Mutating a nanobody against an ASCH domain protein

The target is an ASCH domain-containing protein from Euryarchaeota: MREPFASMIVRGEKKWEIRKTNTNIRGEVIILSQGYALGKAKLADVLGPFTVEELLEFKDYHRADEDFLRSYSGGKKLYAWVFEEPEEFEKKVRVKIPRGAQVWVKID

The starting nanobody, numbered sequentially along its chain: QLQLVESGGGLVQAGGSLRLSCTASGSILLAGWFRQGPGKEREFVAVIKWSNGNTYYVDSVKGRFTISRDNAKNTLYLQMNSLKSEDTAVYYCAAMASTGNYYFYWGKGTRVTVSS

Predicted structure:
Amino acid sequence: MREPFASMIVRGEKKWEIRKTNTNIRGEVIILSQGYALGKAKLADVLGPFTVEELLEFKDYHRADEDFLRSYSGGKKLYAWVFEEPEEFEKKVRVKIPRGAQVWVKID
Amino acid sequence: QLQLVESGGGLVQAGGSLRLSCTASGSILLAGWFRQGPGKEREFVAVIKWSNGNTYYVDSVKGRFTISRDNAKNTLYLQMNSLKSEDTAVYYCAAMASTGNYYFYWGKGTRVTVSS
């Protein structure tokens, strides 16, 4: 997840992360950015698929502007990954991320 | 194509309650209420995911408004309590069809006026 969005998720300033794909993963995950674990949050639901125009109605949840959404979507519909129960770590933790693996880490 | 018919709008005193209804003609994936107040842009109010009943609200209505659904009647509801003058708006039912390209369809709107 890229900044500033990763920090906003763990701080509760952003509740929806906009992604190109759906997922069935649910529960607590570690939020990673640029080789660091920033905190954790609960992946509670996935909404969509949405057009960019539809997502502009929910800007207070996802905090992405129109230019970002249009560039990111490439004209395709998008999904909102709903995060709840955010917890920012007091100090971010350097982690090894396998090459090509930039995904959330689920804690069982 | 999904058709939506709203009802339940009207005039109510501040602190009062109103219940909006919206009947849909087809299969729903996501449905909700949006509103447009005088001189304002349309804003999201509440949505409900049809398959699991999960609900999402704009902060200004949390604790006061409740969105719900009746699967048997294919009907969406908005219970509005503790109404304030700033809740005055035309309320639109909107729903994403579960088939096709997942387009959002919109009702014609129902007017809610909250008097002081």

All structures here, and all verdicts on whether binding rises, falls or holds, are computed rather than measured.

Problem: What happens when the nanobody takes Leu29 to Tyr, Met96 to Ala and Tyr103 to Arg?

Solution: Predicted binding is far weaker, and the mutant cannot be placed reliably. Met96 originally rests against target Gly48, Pro49 and Phe50. Alanine may leave a gap there, though any of the three mutations could be responsible.

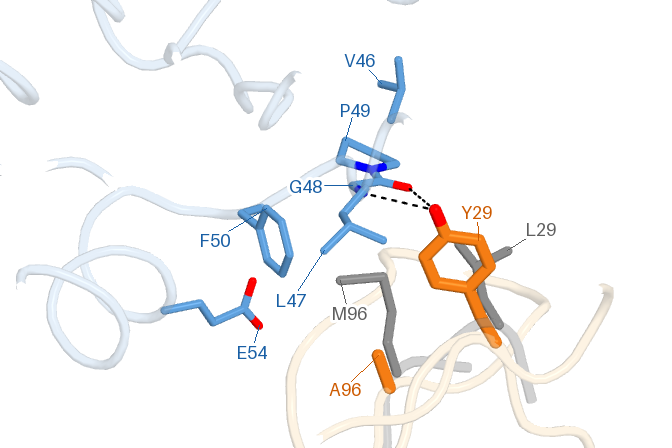
Leu29 to Tyr and Met96 to Ala near target Gly48, Pro49 and Phe50, with old side chains gray, new ones orange and target residues blue. In every panel, a dashed line is a polar contact in that particular model; the discussion ignores those that don't recur across predictions.

Problem: How does Phe104 to His fare?

Solution: It ranks far worse than the start, with no dependable pose. Phe104 lies against target Glu54 and hydrogen-bonds to it through the backbone. Histidine offers the same backbone, so its smaller, more polar ring is the likely difficulty.

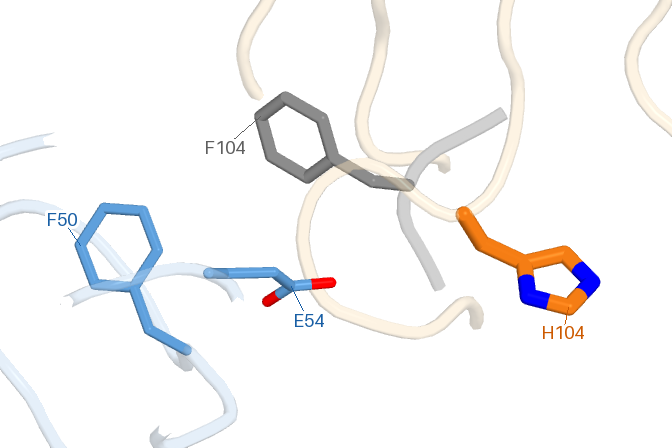
Phe104 to His beside target Phe50 and Glu54.

Problem: What about Leu29 to Tyr, Asn52 to Asp and Asn54 to Arg?

Solution: The mutant is inferior by the score, and its placement is uncertain. Both asparagines hydrogen-bond to target Asp45 in the starting design. An aspartate could repel that acid, but its effect is not isolated.

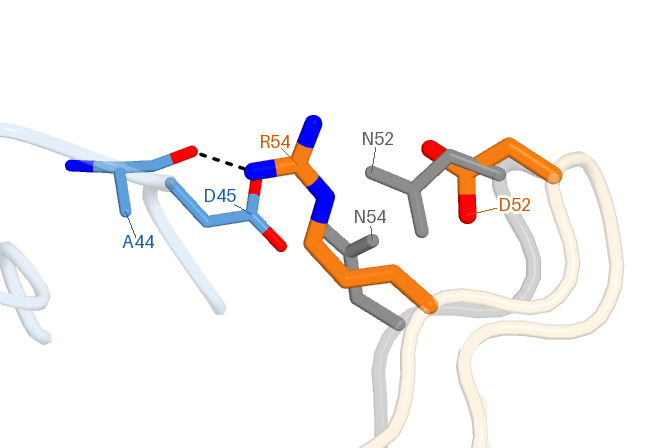
Asn54 to Arg and Asn52 to Asp near target Ala44 and Asp45.

Problem: What does Asn54 to Arg do alone?

Solution: Predicted binding is improved, and this mutant becomes the current lead. The hydrogen bond to target Asp45 gives way to packing on that residue and a salt bridge with target Glu84. A long, positive side chain seems to suit this acidic patch, even though binder Tyr56 and Tyr102 lose hydrogen bonds.

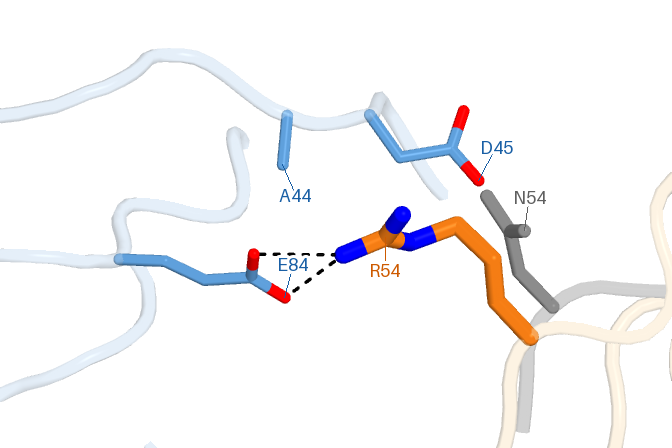
Asn54 to Arg with target Ala44, Asp45 and Glu84.

Problem: How does the current lead respond to Leu30 to Phe, Tyr56 to Gly and Phe104 to Met?

Solution: Predicted binding is greatly reduced, and no convincing pose emerges. In the lead, Leu30 meets target Phe50, Phe104 meets target Glu54, and Tyr56 covers target Trp16, Leu47, Tyr61 and Val82. Glycine has no side chain to cover that hydrophobic cluster, which plausibly contributes.

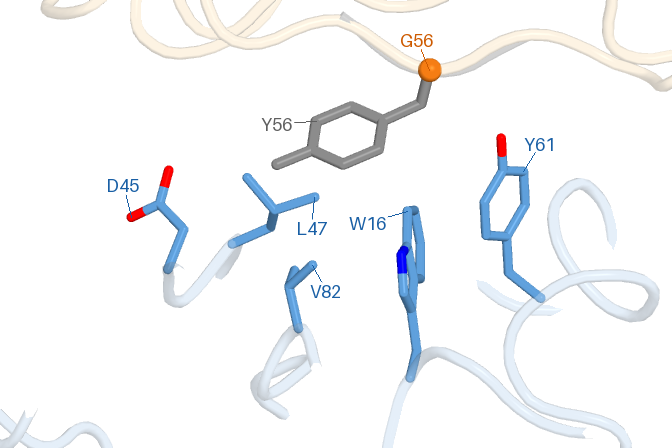
Tyr56 to Gly near target Trp16, Leu47, Tyr61 and Val82.

Problem: What follows from Tyr56 to Phe?

Solution: The mutant ranks worse. Without its hydroxyl, the ring touches the same cluster, and binder Arg54 even gains a salt bridge with target Asp45. The contacts do not explain the decline.

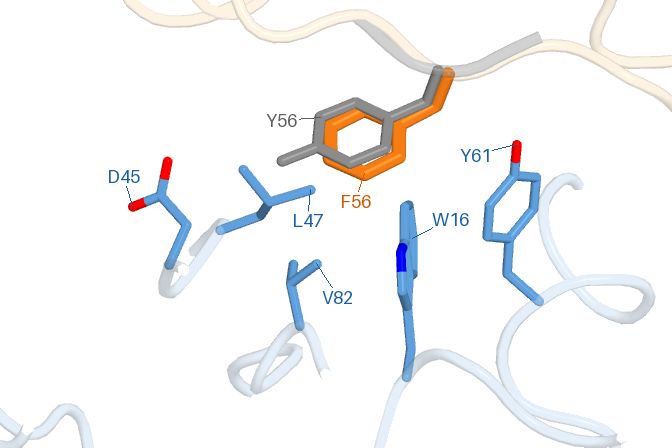
Tyr56 to Phe among target Trp16, Asp45, Leu47, Tyr61 and Val82.

Problem: How does Tyr102 to Met compare?

Solution: Predicted binding is weaker. Methionine still leans on target Pro49 and adds a backbone hydrogen bond to target Lys77, while binder Tyr103 and Phe104 also gain contacts. The loss has no evident cause at the interface.

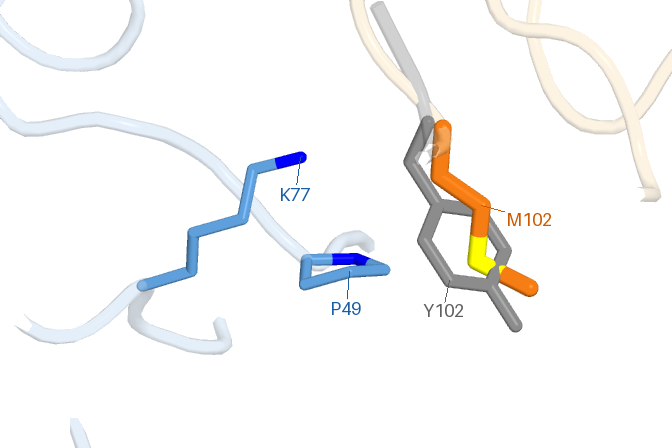
Tyr102 to Met beside target Pro49 and Lys77.

Problem: What comes of Met96 to Ile, Thr99 to Asn and Tyr103 to Arg?

Solution: This mutant is far inferior by the score and lacks a trustworthy pose. In the lead, Met96 sits against target Phe50, Tyr103 only grazes target Lys77, and Thr99 has no lasting contact. Branched isoleucine may fit less well than flexible methionine, but the effects cannot be separated.

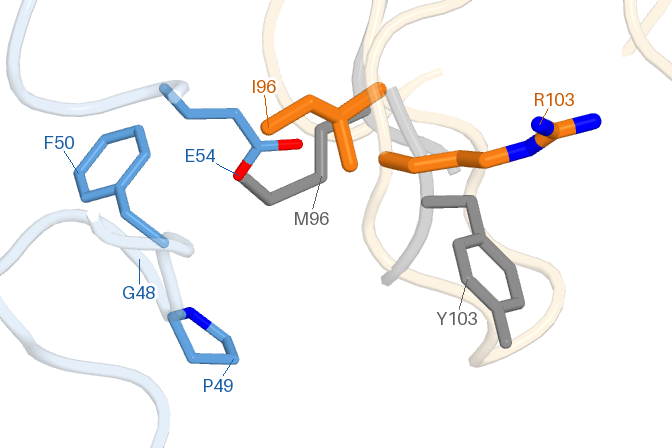
Met96 to Ile and Tyr103 to Arg near target Pro49, Phe50 and Glu54.

Problem: Where do Asn52 to Tyr, Arg54 to Leu and Tyr56 to Leu leave the design?

Solution: It ranks worse, and the nanobody docks differently. Tyr52 finds no steady partner, Leu54 moves to target Glu57 and Phe58, and Leu56 meets target Trp16, Phe50, Glu54 and Phe58. Removing the polar links to target Asp45 and Glu84 may release the earlier orientation.

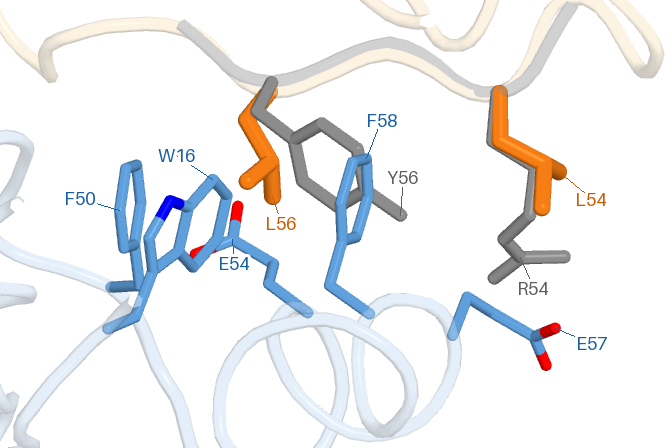
Tyr56 to Leu and Arg54 to Leu with target Trp16, Phe50, Glu57 and Phe58.

Problem: What is the effect of Tyr102 to Arg?

Solution: Predicted binding is reduced. Like methionine, arginine keeps the contact with target Pro49 and adds a backbone hydrogen bond to target Lys77. Again, the contacts leave the result unexplained.

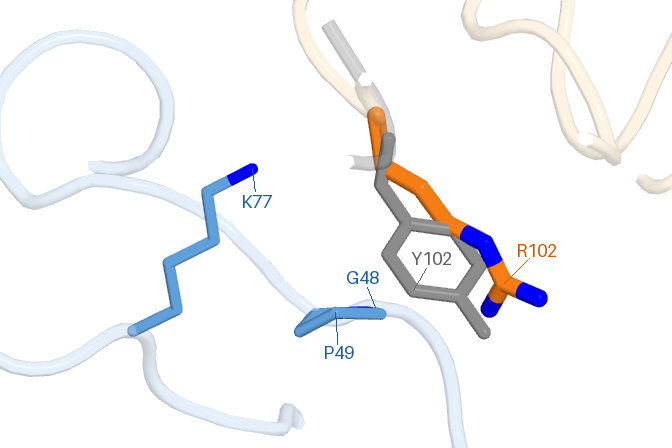
Tyr102 to Arg near target Gly48, Pro49 and Lys77.

Problem: What about Leu29 to Gln, Tyr56 to Phe and Met96 to Lys?

Solution: Predicted binding is far stronger, and all three join Arg54 in the current lead. Leu29 only brushes target Gly48, whereas Gln29 hydrogen-bonds to its backbone. Lys96 keeps methionine's packing against target Phe50, and its charged tip adds a hydrogen bond to the target Pro49 backbone and a salt bridge with target Glu54. Binder Arg54 also gains links to target Ala44 and Asp45. Phe56 keeps tyrosine's partners and is unfavorable alone, so the gain probably involves Gln29, Lys96 or both.

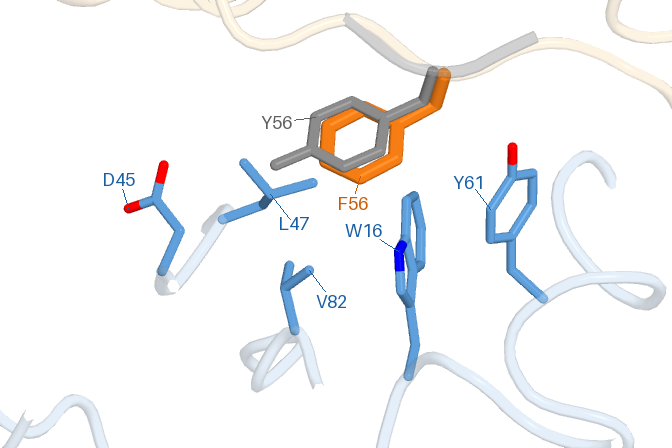
Tyr56 to Phe against target Trp16, Leu47, Tyr61 and Val82.

Problem: What happens with Arg54 to Asn, Phe56 to Tyr and Lys96 to Met?

Solution: The mutant ranks far worse. Asn54 and Tyr56 hydrogen-bond to target Asp45, but the salt bridges from binder positions 54 and 96 vanish. Gln29, the only remaining difference from the start, loses its bond to target Gly48, suggesting that it needs support from the other mutations.

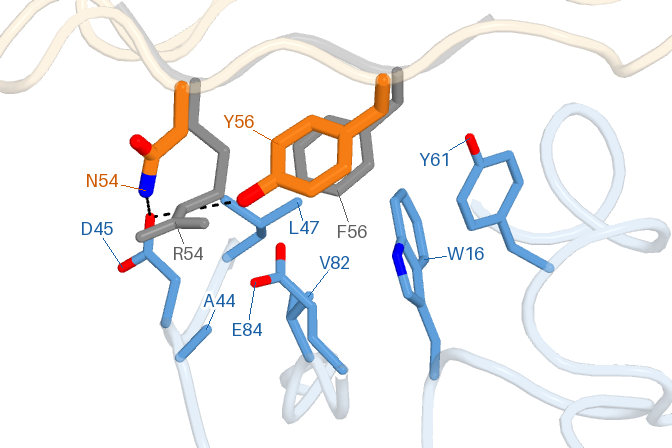
Phe56 to Tyr and Arg54 to Asn near target Trp16, Asp45 and Glu84.

Problem: And with Arg54 to Asn, Phe56 to Tyr and Tyr103 to Arg?

Solution: Predicted binding is weaker than for the current lead. Asn54 retains only a hydrogen bond to target Asp45, Tyr56 keeps the ring's packing, and Arg103 gives up tyrosine's packing on target Thr51. The drop is smaller than the previous one, which hints that keeping Lys96 matters, although position 103 also differs.

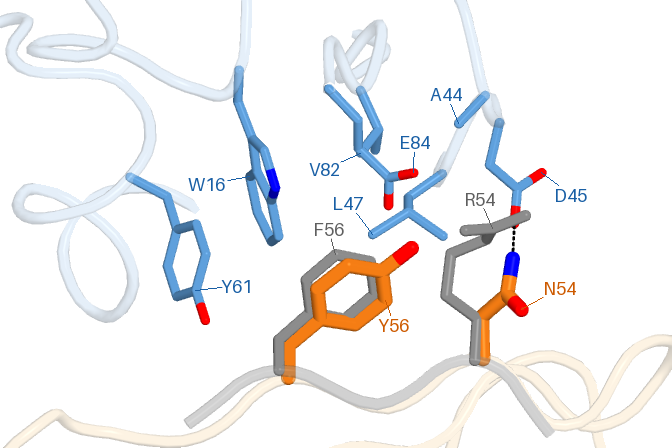
Phe56 to Tyr and Arg54 to Asn with target Ala44, Asp45, Tyr61 and Glu84.

Problem: How do Phe56 to Val, Tyr102 to Met and Tyr103 to His fare?

Solution: They are inferior by the score. Valine reaches target Trp16 and Tyr61 but no longer Leu47 or Val82. Met102 stays on target Pro49, while His103 merely skims target Thr51. Thinner packing is a plausible cause.

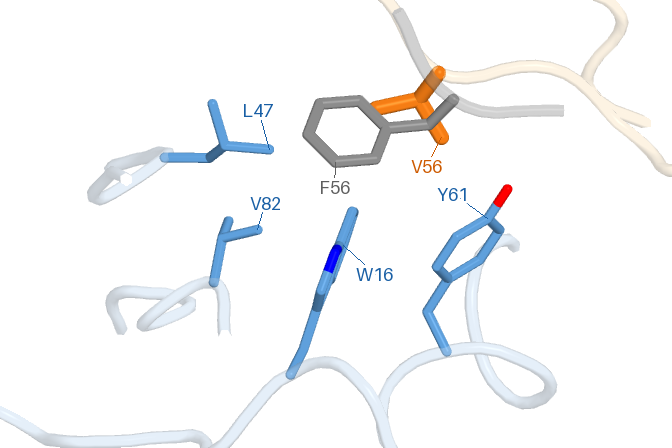
Phe56 to Val among target Trp16, Leu47, Tyr61 and Val82.

Problem: What results from Asn52 to Asp, Phe56 to Tyr and Lys96 to Ala?

Solution: Predicted binding is sharply reduced, with no reliable placement. Alanine cannot reproduce lysine's links to target Pro49 and Glu54, and Asp52 puts an acid where asparagine bonds to target Asp45. Both may contribute.

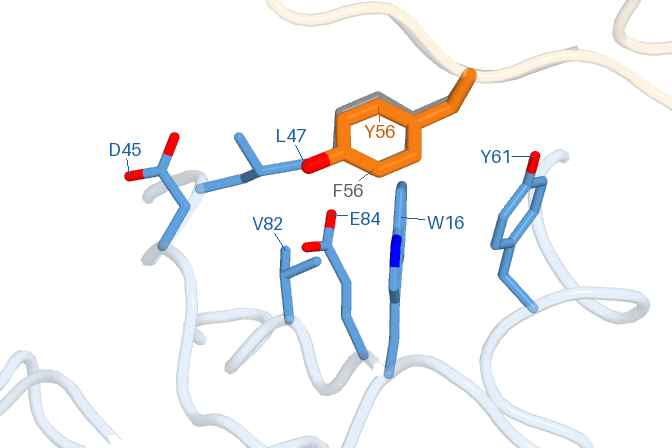
Phe56 to Tyr near target Trp16, Asp45, Leu47 and Tyr61.

Problem: What does Tyr102 to Arg do in the current lead?

Solution: Predicted binding is essentially unchanged, and the lead keeps Tyr102. Arginine preserves the packing on target Pro49 but sits near the like charge of target Lys77, which loses its bond to the binder's Asn101 backbone. The same mutation ranks worse in the earlier lead, so its cost appears to depend on context.

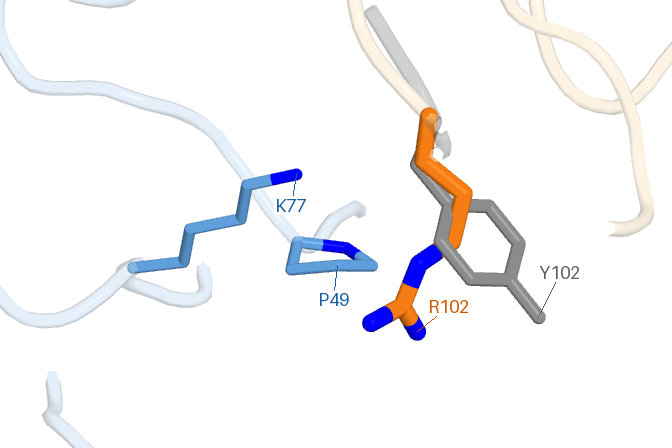
Tyr102 to Arg beside target Pro49 and Lys77.

Problem: How do Arg54 to Lys, Lys96 to Trp and Tyr103 to Lys compare?

Solution: The mutant ranks far worse and adopts another pose. Lys54 shifts from the acidic patch to target Glu57, Trp96 lands on target Trp16 and Val82, and Lys103 pairs with target Glu85. Bulky, uncharged tryptophan may be unable to take lysine's place, though it is not tested alone.

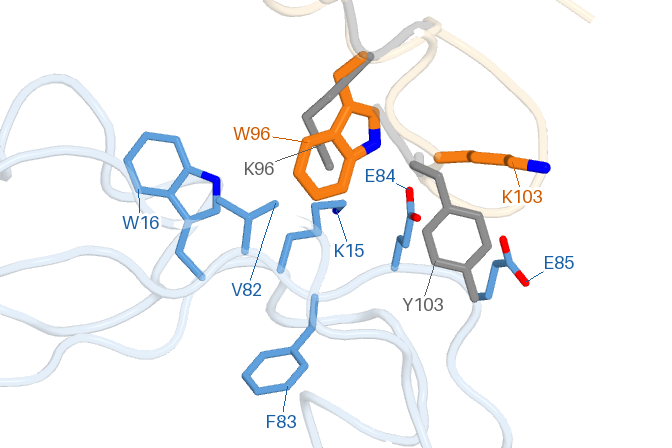
Lys96 to Trp and Tyr103 to Lys with target Trp16, Val82 and Glu85.

The best design carries Leu29 to Gln, Asn54 to Arg, Tyr56 to Phe and Met96 to Lys. It ranks far better than the start, and its interface is predicted with moderate confidence.

Its sequence: QLQLVESGGGLVQAGGSLRLSCTASGSIQLAGWFRQGPGKEREFVAVIKWSNGRTFYVDSVKGRFTISRDNAKNTLYLQMNSLKSEDTAVYYCAAKASTGNYYFYWGKGTRVTVSS

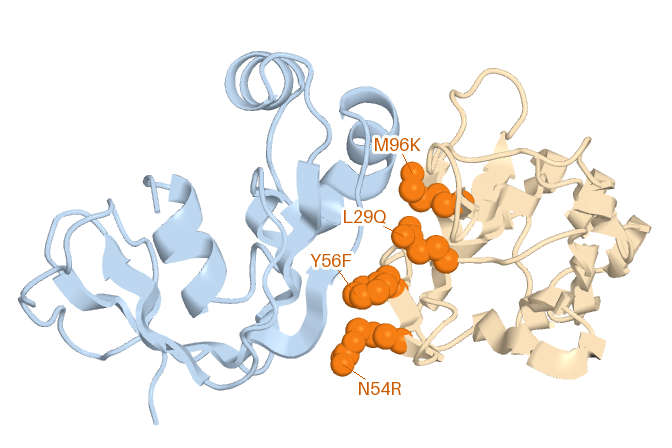
The final complex, with the target pale blue, the nanobody pale orange and side chains that differ from the start as orange spheres.

The predictions favor long, positive side chains facing this target's acids: Arg54 at target Asp45 and Glu84, and Lys96 at target Glu54, alongside Gln29 bonding to the target backbone. Of these, only Arg54 shows its benefit in isolation. The binder's unchanged Lys49 and Asn52 also engage target Asp45, and its Arg42 pairs with target Glu57.

They also favor an aromatic ring at binder position 56 over target Trp16, Leu47, Tyr61 and Val82, with no demonstrated advantage for phenylalanine over tyrosine. Binder Phe104 is much preferred to histidine, and neither replacement improves on Tyr102. Binder Phe34, Phe44 and Val47 surround target Phe58, but go untested.

On the less direct evidence of combined mutations, the predictions argue against an acid at binder position 52, a small side chain at 56, and alanine, isoleucine or tryptophan at 96.